# A minibinder for 7-cyano-7-deazaguanine synthase

Target, 7-cyano-7-deazaguanine synthase: MAAFYGVKDHRIVSIDFLRQIGGSALTDESIDVPTEGVSREIPVTYVPGRNLLFLAIAASYAEVIGAEAIYIGVNALDYSGYPDCRPEFIEGVEHVLRIGTKAGVEGRPIRIETPLLHWTKGEIVRKGLELGVPYELTTSCYQGGEVACGECDSCRLRLKGFAEAGAKDPIPYRPGFND

Starting binder: QFSSELHLPVMDARRYSLDQFIKLQIFSAAGASSKAIEEQIRKLKPREDVDEDEPARVVVVLQN

Computed backbone of the complex, before any changes:
Amino acid sequence: MAAFYGVKDHRIVSIDFLRQIGGSALTDESIDVPTEGVSREIPVTYVPGRNLLFLAIAASYAEVIGAEAIYIGVNALDYSGYPDCRPEFIEGVEHVLRIGTKAGVEGRPIRIETPLLHWTKGEIVRKGLELGVPYELTTSCYQGGEVACGECDSCRLRLKGFAEAGAKDPIPYRPGFND
Amino acid sequence: QFSSELHLPVMDARRYSLDQFIKLQIFSAAGASSKAIEEQIRKLKPREDVDEDEPARVVVVLQN
Repeated sequence: MAAFYGVKDHRIVSIDFLRQIGGSALTDESIDVPTEGVSREIPVTYVPGRNLLFLAIAASYAEVIGAEAIYIGVNALDYSGYPDCRPEFIEGVEHVLRIGTKAGVEGRPIRIETPLLHWTKGEIVRKGLELGVPYELTTSCYQGGEVACGECDSCRLRLKGFAEAGAKDPIPYRPGFND
Repeated sequence: QFSSELHLPVMDARRYSLDQFIKLQIFSAAGASSKAIEEQIRKLKPREDVDEDEPARVVVVLQN
């Protein structure tokens, strides 16, 4: 029997459409990130329809190749204000796949698995360290410099995760952060 | 930062562990570039003791 080699079927799909239509602080520079005040439940960093679109694309491909499941790394605690990271959203999409695809109608519905859904920031960092995630090759600072600012929301959340995991973030920060 | 690329590695659950998916997802969520994600996927090695009857699974890797 022919042996499988590594991940031989890896698709990369352009989703520039979400950037083109904007509607989020992450895709539209004219939308400011609020600092506080009357802030509401869904952050301006929510990208409209993002995970719904991702799951639709993945489901189409999963049906073509006969896959039984889609694994998606949503985390409800990461930004609990994002409606497309909640268990009820995942259950709704799973129902749509059951009734709205040939695979589902024929009794082999595509499942959606969400292994990180209920993990804390610290649990995620601790697991990443155990698995050898090369954190030194990552950057999430909103300012985009070689040295992370330590003050933006992304830096604050990242540092919180490393502190909860009892570990030091290997990327460089401005003095006074990540001590 | 918003990525314009969605990665759909097909990870046969018989050959690839849940931990390998979790590693990719954590790496992506920490702000890895699309090129760095591709490199990590290329480095994955399947298990040798697999049951060929188990169907493949599609993995969606989210970038922040």

All structures and outcomes here are computed predictions, and none has been checked by measurement.

## Loops and the first strand

The first candidate, Asp12Phe + Pro46Trp, is expected to bind about as well as the starting design, which remains the baseline. Binder Trp46 rests against target Tyr5, which the loop proline only grazes, while Phe12 on the first strand just reaches the same tyrosine. The pose shifts, and the added aromatic surface brings no evident benefit.

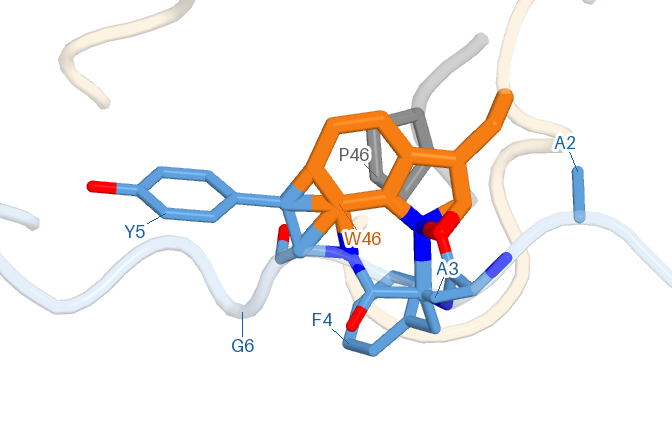
Pro46Trp near target Phe4, Tyr5 and Gly6, with the old side chain in gray, the new one in orange and target residues in blue. Here and below, any dashes link polar atoms that lie close in one sampled model; the text follows the consensus of the predictions, so the two can differ.

The Ala56Pro candidate is predicted to bind more strongly than the baseline. In the loop before the binder's second strand, alanine makes a backbone hydrogen bond with target Glu68, whereas proline lies against that residue. Proline restricts the backbone and may help position the strand, where Val59 now takes over from Val58 against target Tyr61 and Ala62. Ala56Pro is carried forward.

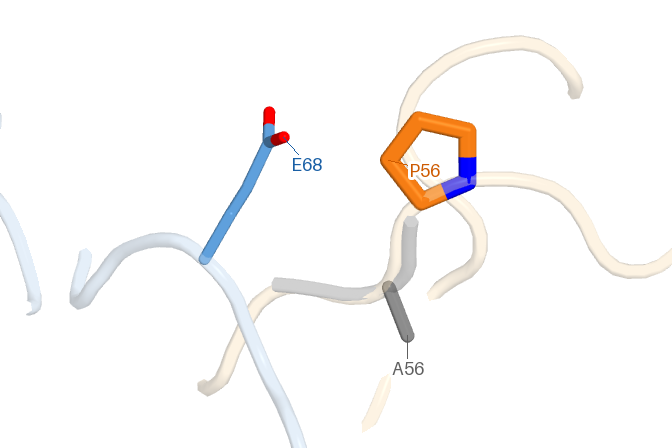
Ala56Pro beside target Glu68.

If Ser4Asp + Asp12Asn is made, the binder is predicted to bind worse. Binder Asp4 keeps serine's backbone hydrogen bond with target Ile15 but puts a negative charge next to target Asp16. Asn12 loses a faint contact with target Gly6. Repulsion is a plausible cause, though neither replacement is tested alone, and both are dropped.

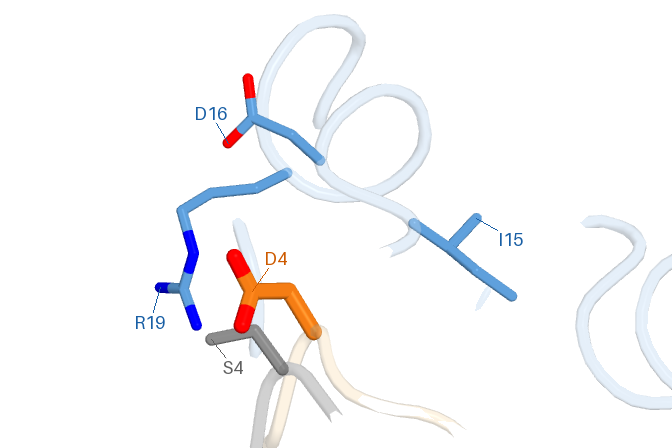
Ser4Asp with target Ile15, Asp16 and Arg19.

For Glu5Lys + Glu38Arg, the predicted effect on binding is unfavorable. Both binder glutamates lie against target Ile12. Lys5 leaves it and only brushes target Val13 and Ser14, while Arg38, on the second helix, keeps it and adds His10. The double charge reversal may suit this surface poorly, and the baseline stands.

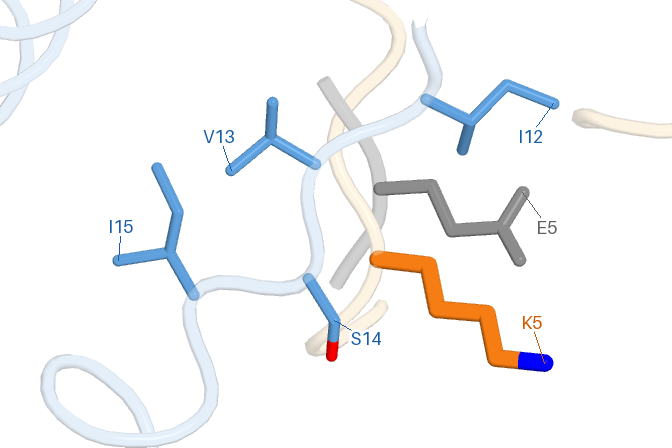
Glu5Lys alongside target Ile12, Val13, Ser14 and Ile15.

Bearing Pro46Tyr, the binder is expected to bind less strongly, so proline stays. The proline skims target Tyr5, and the tyrosine finds no lasting partner. Far from the replacement, binder Phe2 loses contacts with target Ile15 and Arg19. The small local change does not readily explain the outcome.

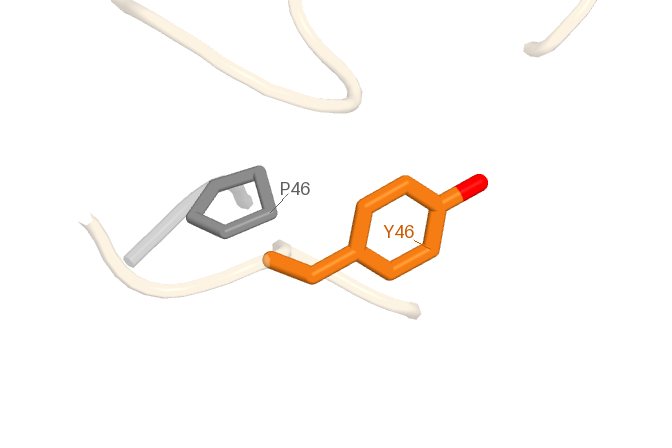
Pro46Tyr, with the old binder overlaid on the new pose and no target residue near enough to draw.

Given Gln63Asn, the candidate is expected to roughly equal the baseline in binding. Near the binder's C-terminus, either amide hydrogen-bonds to target Arg50 and touches Phe54. The shorter asparagine no longer reaches target Ile15, apparently at little cost. The baseline keeps Gln63.

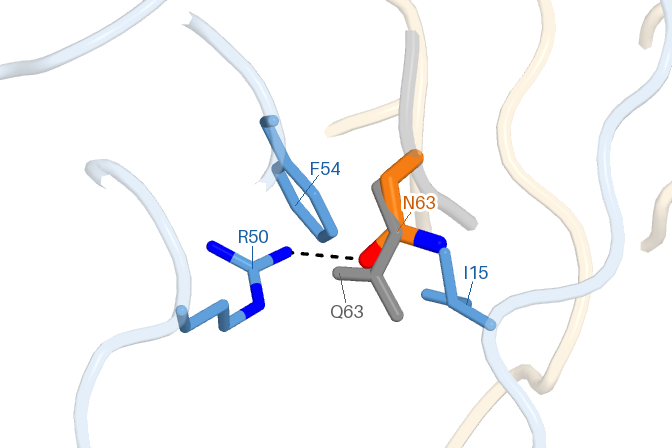
Gln63Asn among target Ile15, Arg50 and Phe54.

## The helices and neighboring strands

The Ala30Val + Glu38Trp candidate is predicted to bind far more weakly and is set aside. On the binder's first helix, Val30 retains alanine's contacts with target Tyr135, Thr138 and Arg158 and even adds backbone hydrogen bonds. Trp38 trades target Ile12 for His10. Elsewhere on the first helix, contacts with target Pro115, Leu116 and Trp119 disappear, suggesting that extra bulk at either site changes how this helix sits.

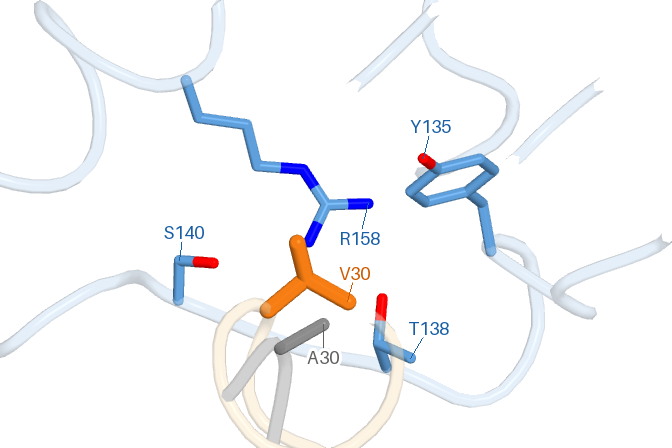
Ala30Val with target Tyr135, Thr138, Ser140 and Arg158.

If Ile26Trp + Val59Tyr is made, modelled binding worsens, and neither is kept. Binder Ile26 nestles among target Ile124, Lys127, Gly128, Val133 and Tyr135; tryptophan holds only Ile124 of these and turns to Leu116 and Trp119. Binder Tyr59 touches target Tyr71 but loses valine's packing and its backbone pairing with Ala69 and Tyr71. The pose shifts, as though one or both rings are too large for their sites.

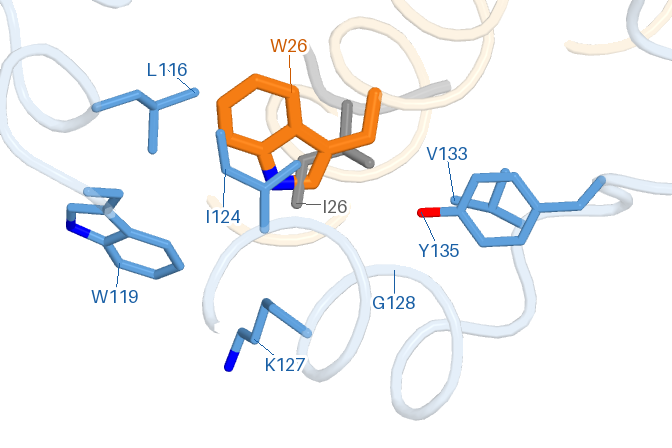
Ile26Trp with target Leu116, Trp119, Ile124, Val133 and Tyr135.

For His7Tyr + Gly31Arg, the computed effect is unfavorable, leaving the baseline unchanged. Binder Tyr7 stays on target Ile12 but lacks histidine's hydrogen bond and packing with His10. Arg31, just past the first helix, keeps glycine's backbone bond with target Thr139 and touches Ser140, while neighboring binder Ala30 loses its bond to target Arg158. The turn may need glycine's flexibility, but the pair does not isolate that effect.

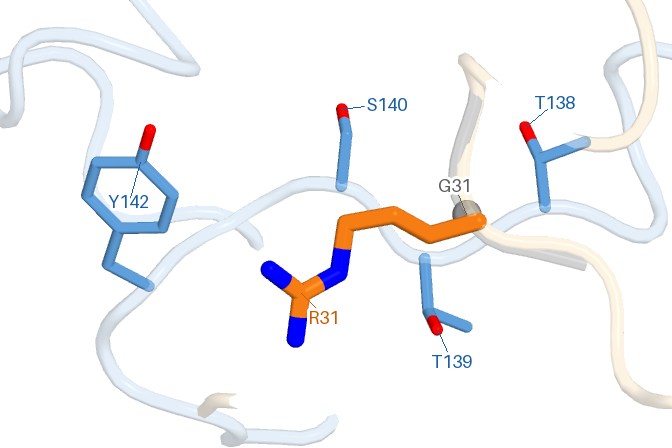
Gly31Arg near target Thr138, Thr139, Ser140 and Tyr142.

## The N-terminal segment and first helix

Bearing Phe2Gln + Leu8Tyr, the binder is predicted to bind less strongly, and the pair is discarded. Binder Phe2 sits among target Ile15, Leu18, Thr27 and Val47, a largely nonpolar patch where glutamine finds no hold. Binder Leu8 pairs with the backbone of target Arg11 and contacts Ala58 and Tyr61; Tyr8 instead pairs with Val13 and meets Phe54. The first strand appears to slide along the target as the pose shifts.

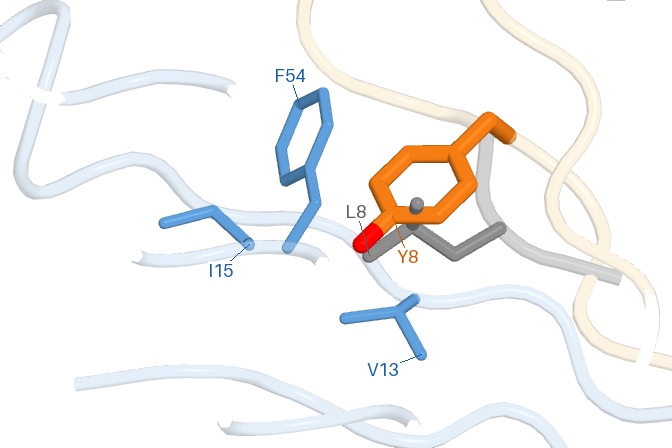
Leu8Tyr with target Val13, Ile15 and Phe54, the old binder overlaid on the new pose.

Given Phe27Gln, the candidate is expected to bind about as well as the baseline, which keeps Phe27. On the first helix, glutamine retains the ring's contacts with target Val133 and Pro134 but gives up Leu137 and Thr138. The ring seems dispensable, although a new hydrogen bond from binder Ser4 to target Asp16 may offset some loss.

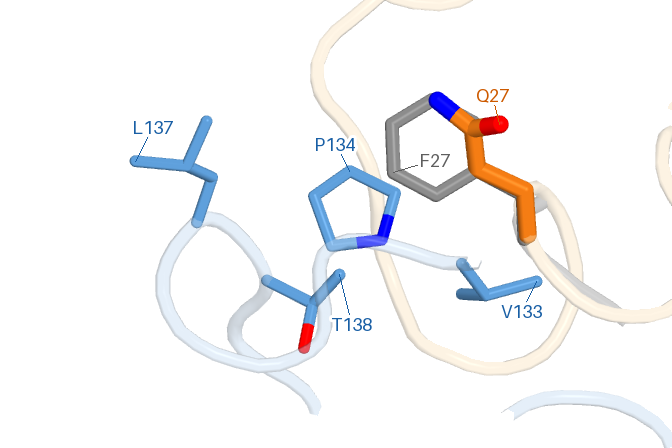
Phe27Gln beside target Val133, Pro134, Leu137 and Thr138.

The Phe2Val candidate is predicted to show weaker binding and is not adopted. Valine touches target Leu26 and Thr27 but loses phenylalanine's contacts with target Ile15, Leu18 and Val47, along with the backbone hydrogen bond to Arg19. This single replacement suggests that position 2 needs size and reach as well as nonpolar character.

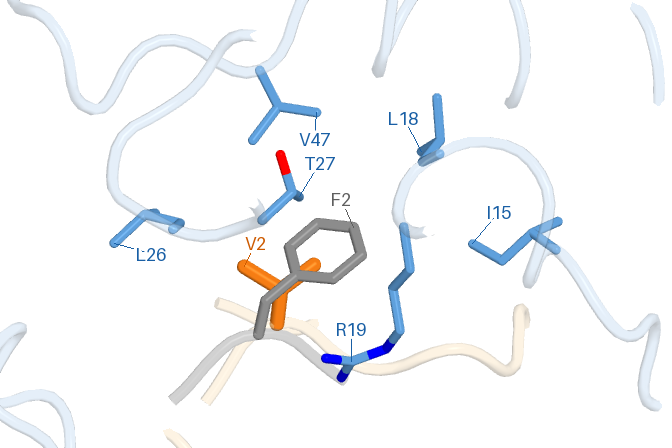
Phe2Val with target Ile15, Leu18, Arg19, Leu26, Thr27 and Val47.

If Leu18Asn is made, the binder is predicted to bind far worse, so leucine stays. Binder Leu18 rests on target Pro115 near the start of the first helix. Asparagine is polar and less suited to helices, so it could disturb either packing or folding. The candidate cannot be placed reliably on the target, which leaves the cause uncertain.

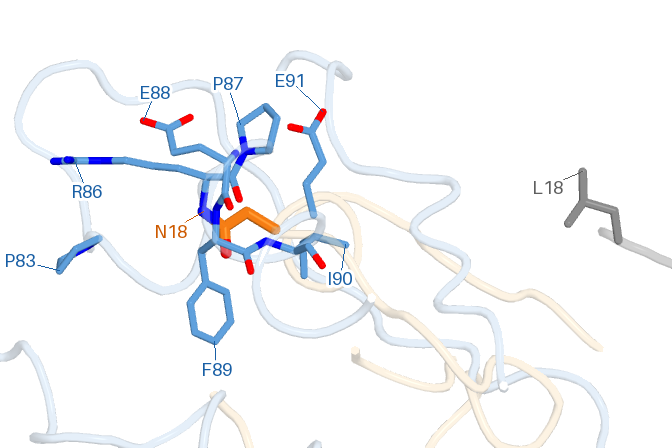
Leu18Asn overlaid on the earlier design's pose, with target Pro83 and Arg86 through Glu91.

For Phe2Leu + Leu6Met, the predicted effect is unfavorable, and the baseline holds. Binder Leu2 leaves the phenylalanine's patch and merely grazes target Leu26. Met6 keeps leucine's contact with target Phe54 but loses Ile57, and its backbone partner changes from Val13 to Ile15. The pose shifts, suggesting that even nonpolar exchanges can upset the alignment of this strand.

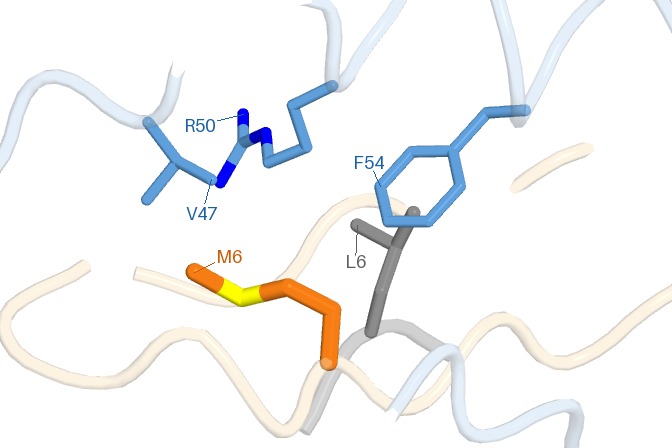
Leu6Met with target Val47, Arg50 and Phe54, the old binder overlaid on the new pose.

## Connecting loops and both strands

Bearing Gly31Tyr + Pro46Trp, the binder is expected to bind less strongly, and neither replacement is retained. Tyr31 lies against target Thr139, Ser140 and Tyr142 but loses glycine's backbone bond with Thr139, while Trp46 firms up the contact with target Tyr5. Binder Ala30 again loses its bond to target Arg158. That recurrence points toward position 31, without proving it responsible.

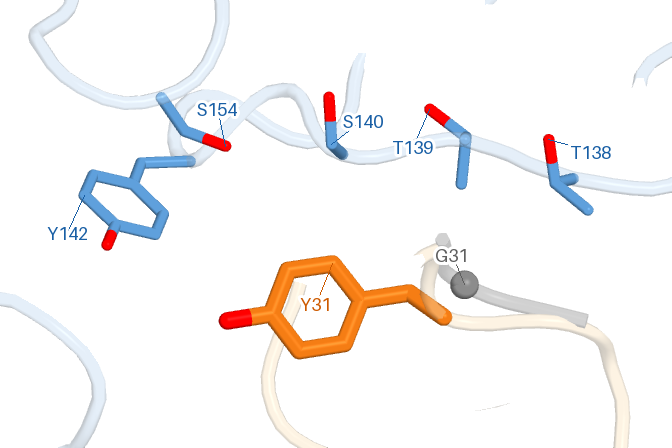
Gly31Tyr near target Thr138, Thr139, Ser140 and Tyr142.

Given His7Leu, predicted binding is on par with the baseline, which keeps histidine. Leucine gives up the hydrogen bond and packing with target His10 and only skims Arg11 and Ile12. That bond therefore seems to contribute little, and its loss alone is unlikely to explain the His7Tyr + Gly31Arg outcome.

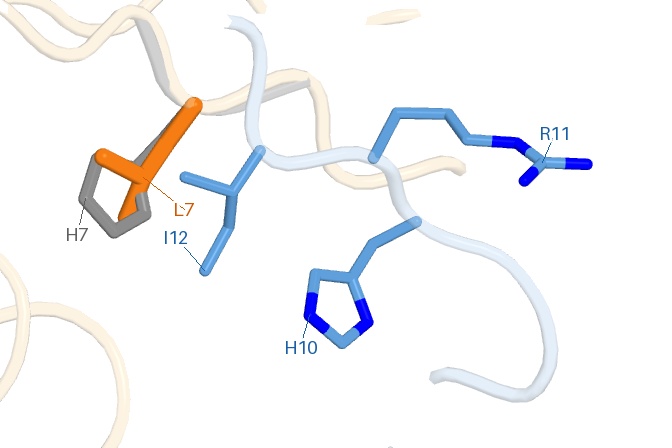
His7Leu alongside target His10, Arg11 and Ile12.

The Val60Ile + Leu62Ile candidate is expected to bind more strongly than the baseline. Beforehand, binder Val60 touches only target Tyr71, and Leu62 has no lasting partner. Ile60 now settles against target Tyr61, Ala62 and Ile65 and pairs with the backbone of Ala69 and Tyr71. Ile62 meets target Phe54, Ala58, Ile70 and Ile72 and also bonds to the Tyr71 backbone. Isoleucine is nonpolar and favors extended strands, which may support this new alignment. Both replacements are carried forward, their separate shares unknown.

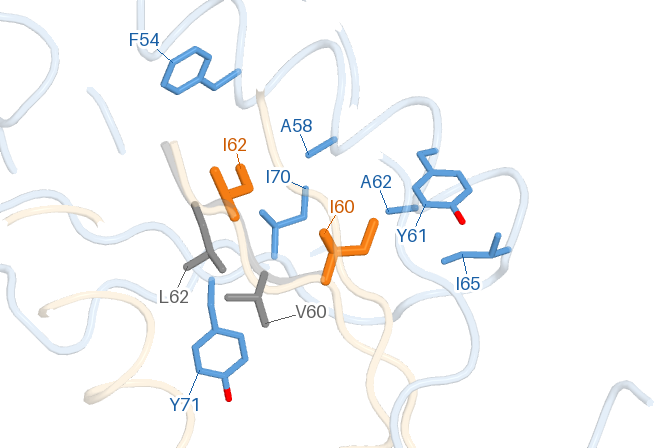
Val60Ile + Leu62Ile against target Phe54, Ala58, Tyr61, Ala62, Ile65, Ile70 and Tyr71.

## The whole interface

The best design overall carries Ala56Pro + Val60Ile + Leu62Ile. It is predicted to bind far better than the starting design, with a confidently modelled interface.

Final binder: QFSSELHLPVMDARRYSLDQFIKLQIFSAAGASSKAIEEQIRKLKPREDVDEDEPPRVVIVIQN

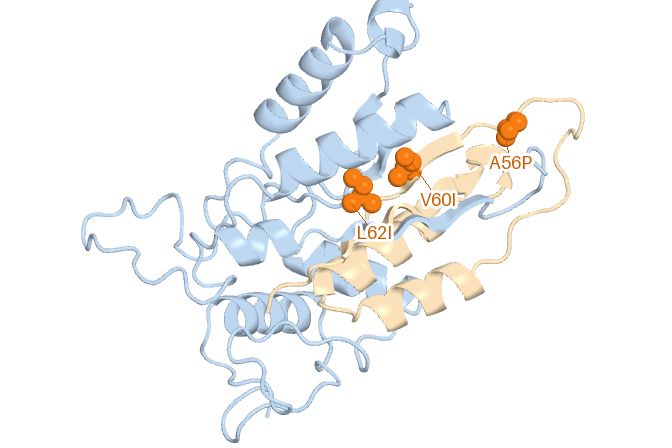
The final complex, with the target in pale blue, the binder in pale orange and the Ala56Pro, Val60Ile and Leu62Ile side chains as orange spheres.

The predictions favor a binder that pairs backbone to backbone with two target strands and covers the nonpolar helix face around target Phe54 to Ile65. On the first strand, this means keeping binder Leu6 and Leu8, preceded by a large aromatic residue at position 2. Around the second, it means proline at 56 and branched nonpolar isoleucines at 60 and 62.

Along the binder's first helix, the favored design has nonpolar Leu18 and Ile22, aliphatic Ile26 and small Ala30, followed by Gly31. The evidence for positions 6, 8, 26, 30, 31, 60 and 62 comes from paired replacements, and that for Ile22 from contacts alone. Leucine at 7, glutamine at 27 and asparagine at 63 appear tolerated.

The predictions argue most directly against asparagine at binder position 18, a smaller side chain at 2 and tyrosine at 46. More tentatively, they disfavor an acid beside target Asp16, positive charges at both binder positions 5 and 38, and added bulk at 26, 30, 31 or 59, where new local contacts may come at the expense of helix packing or backbone hydrogen bonds.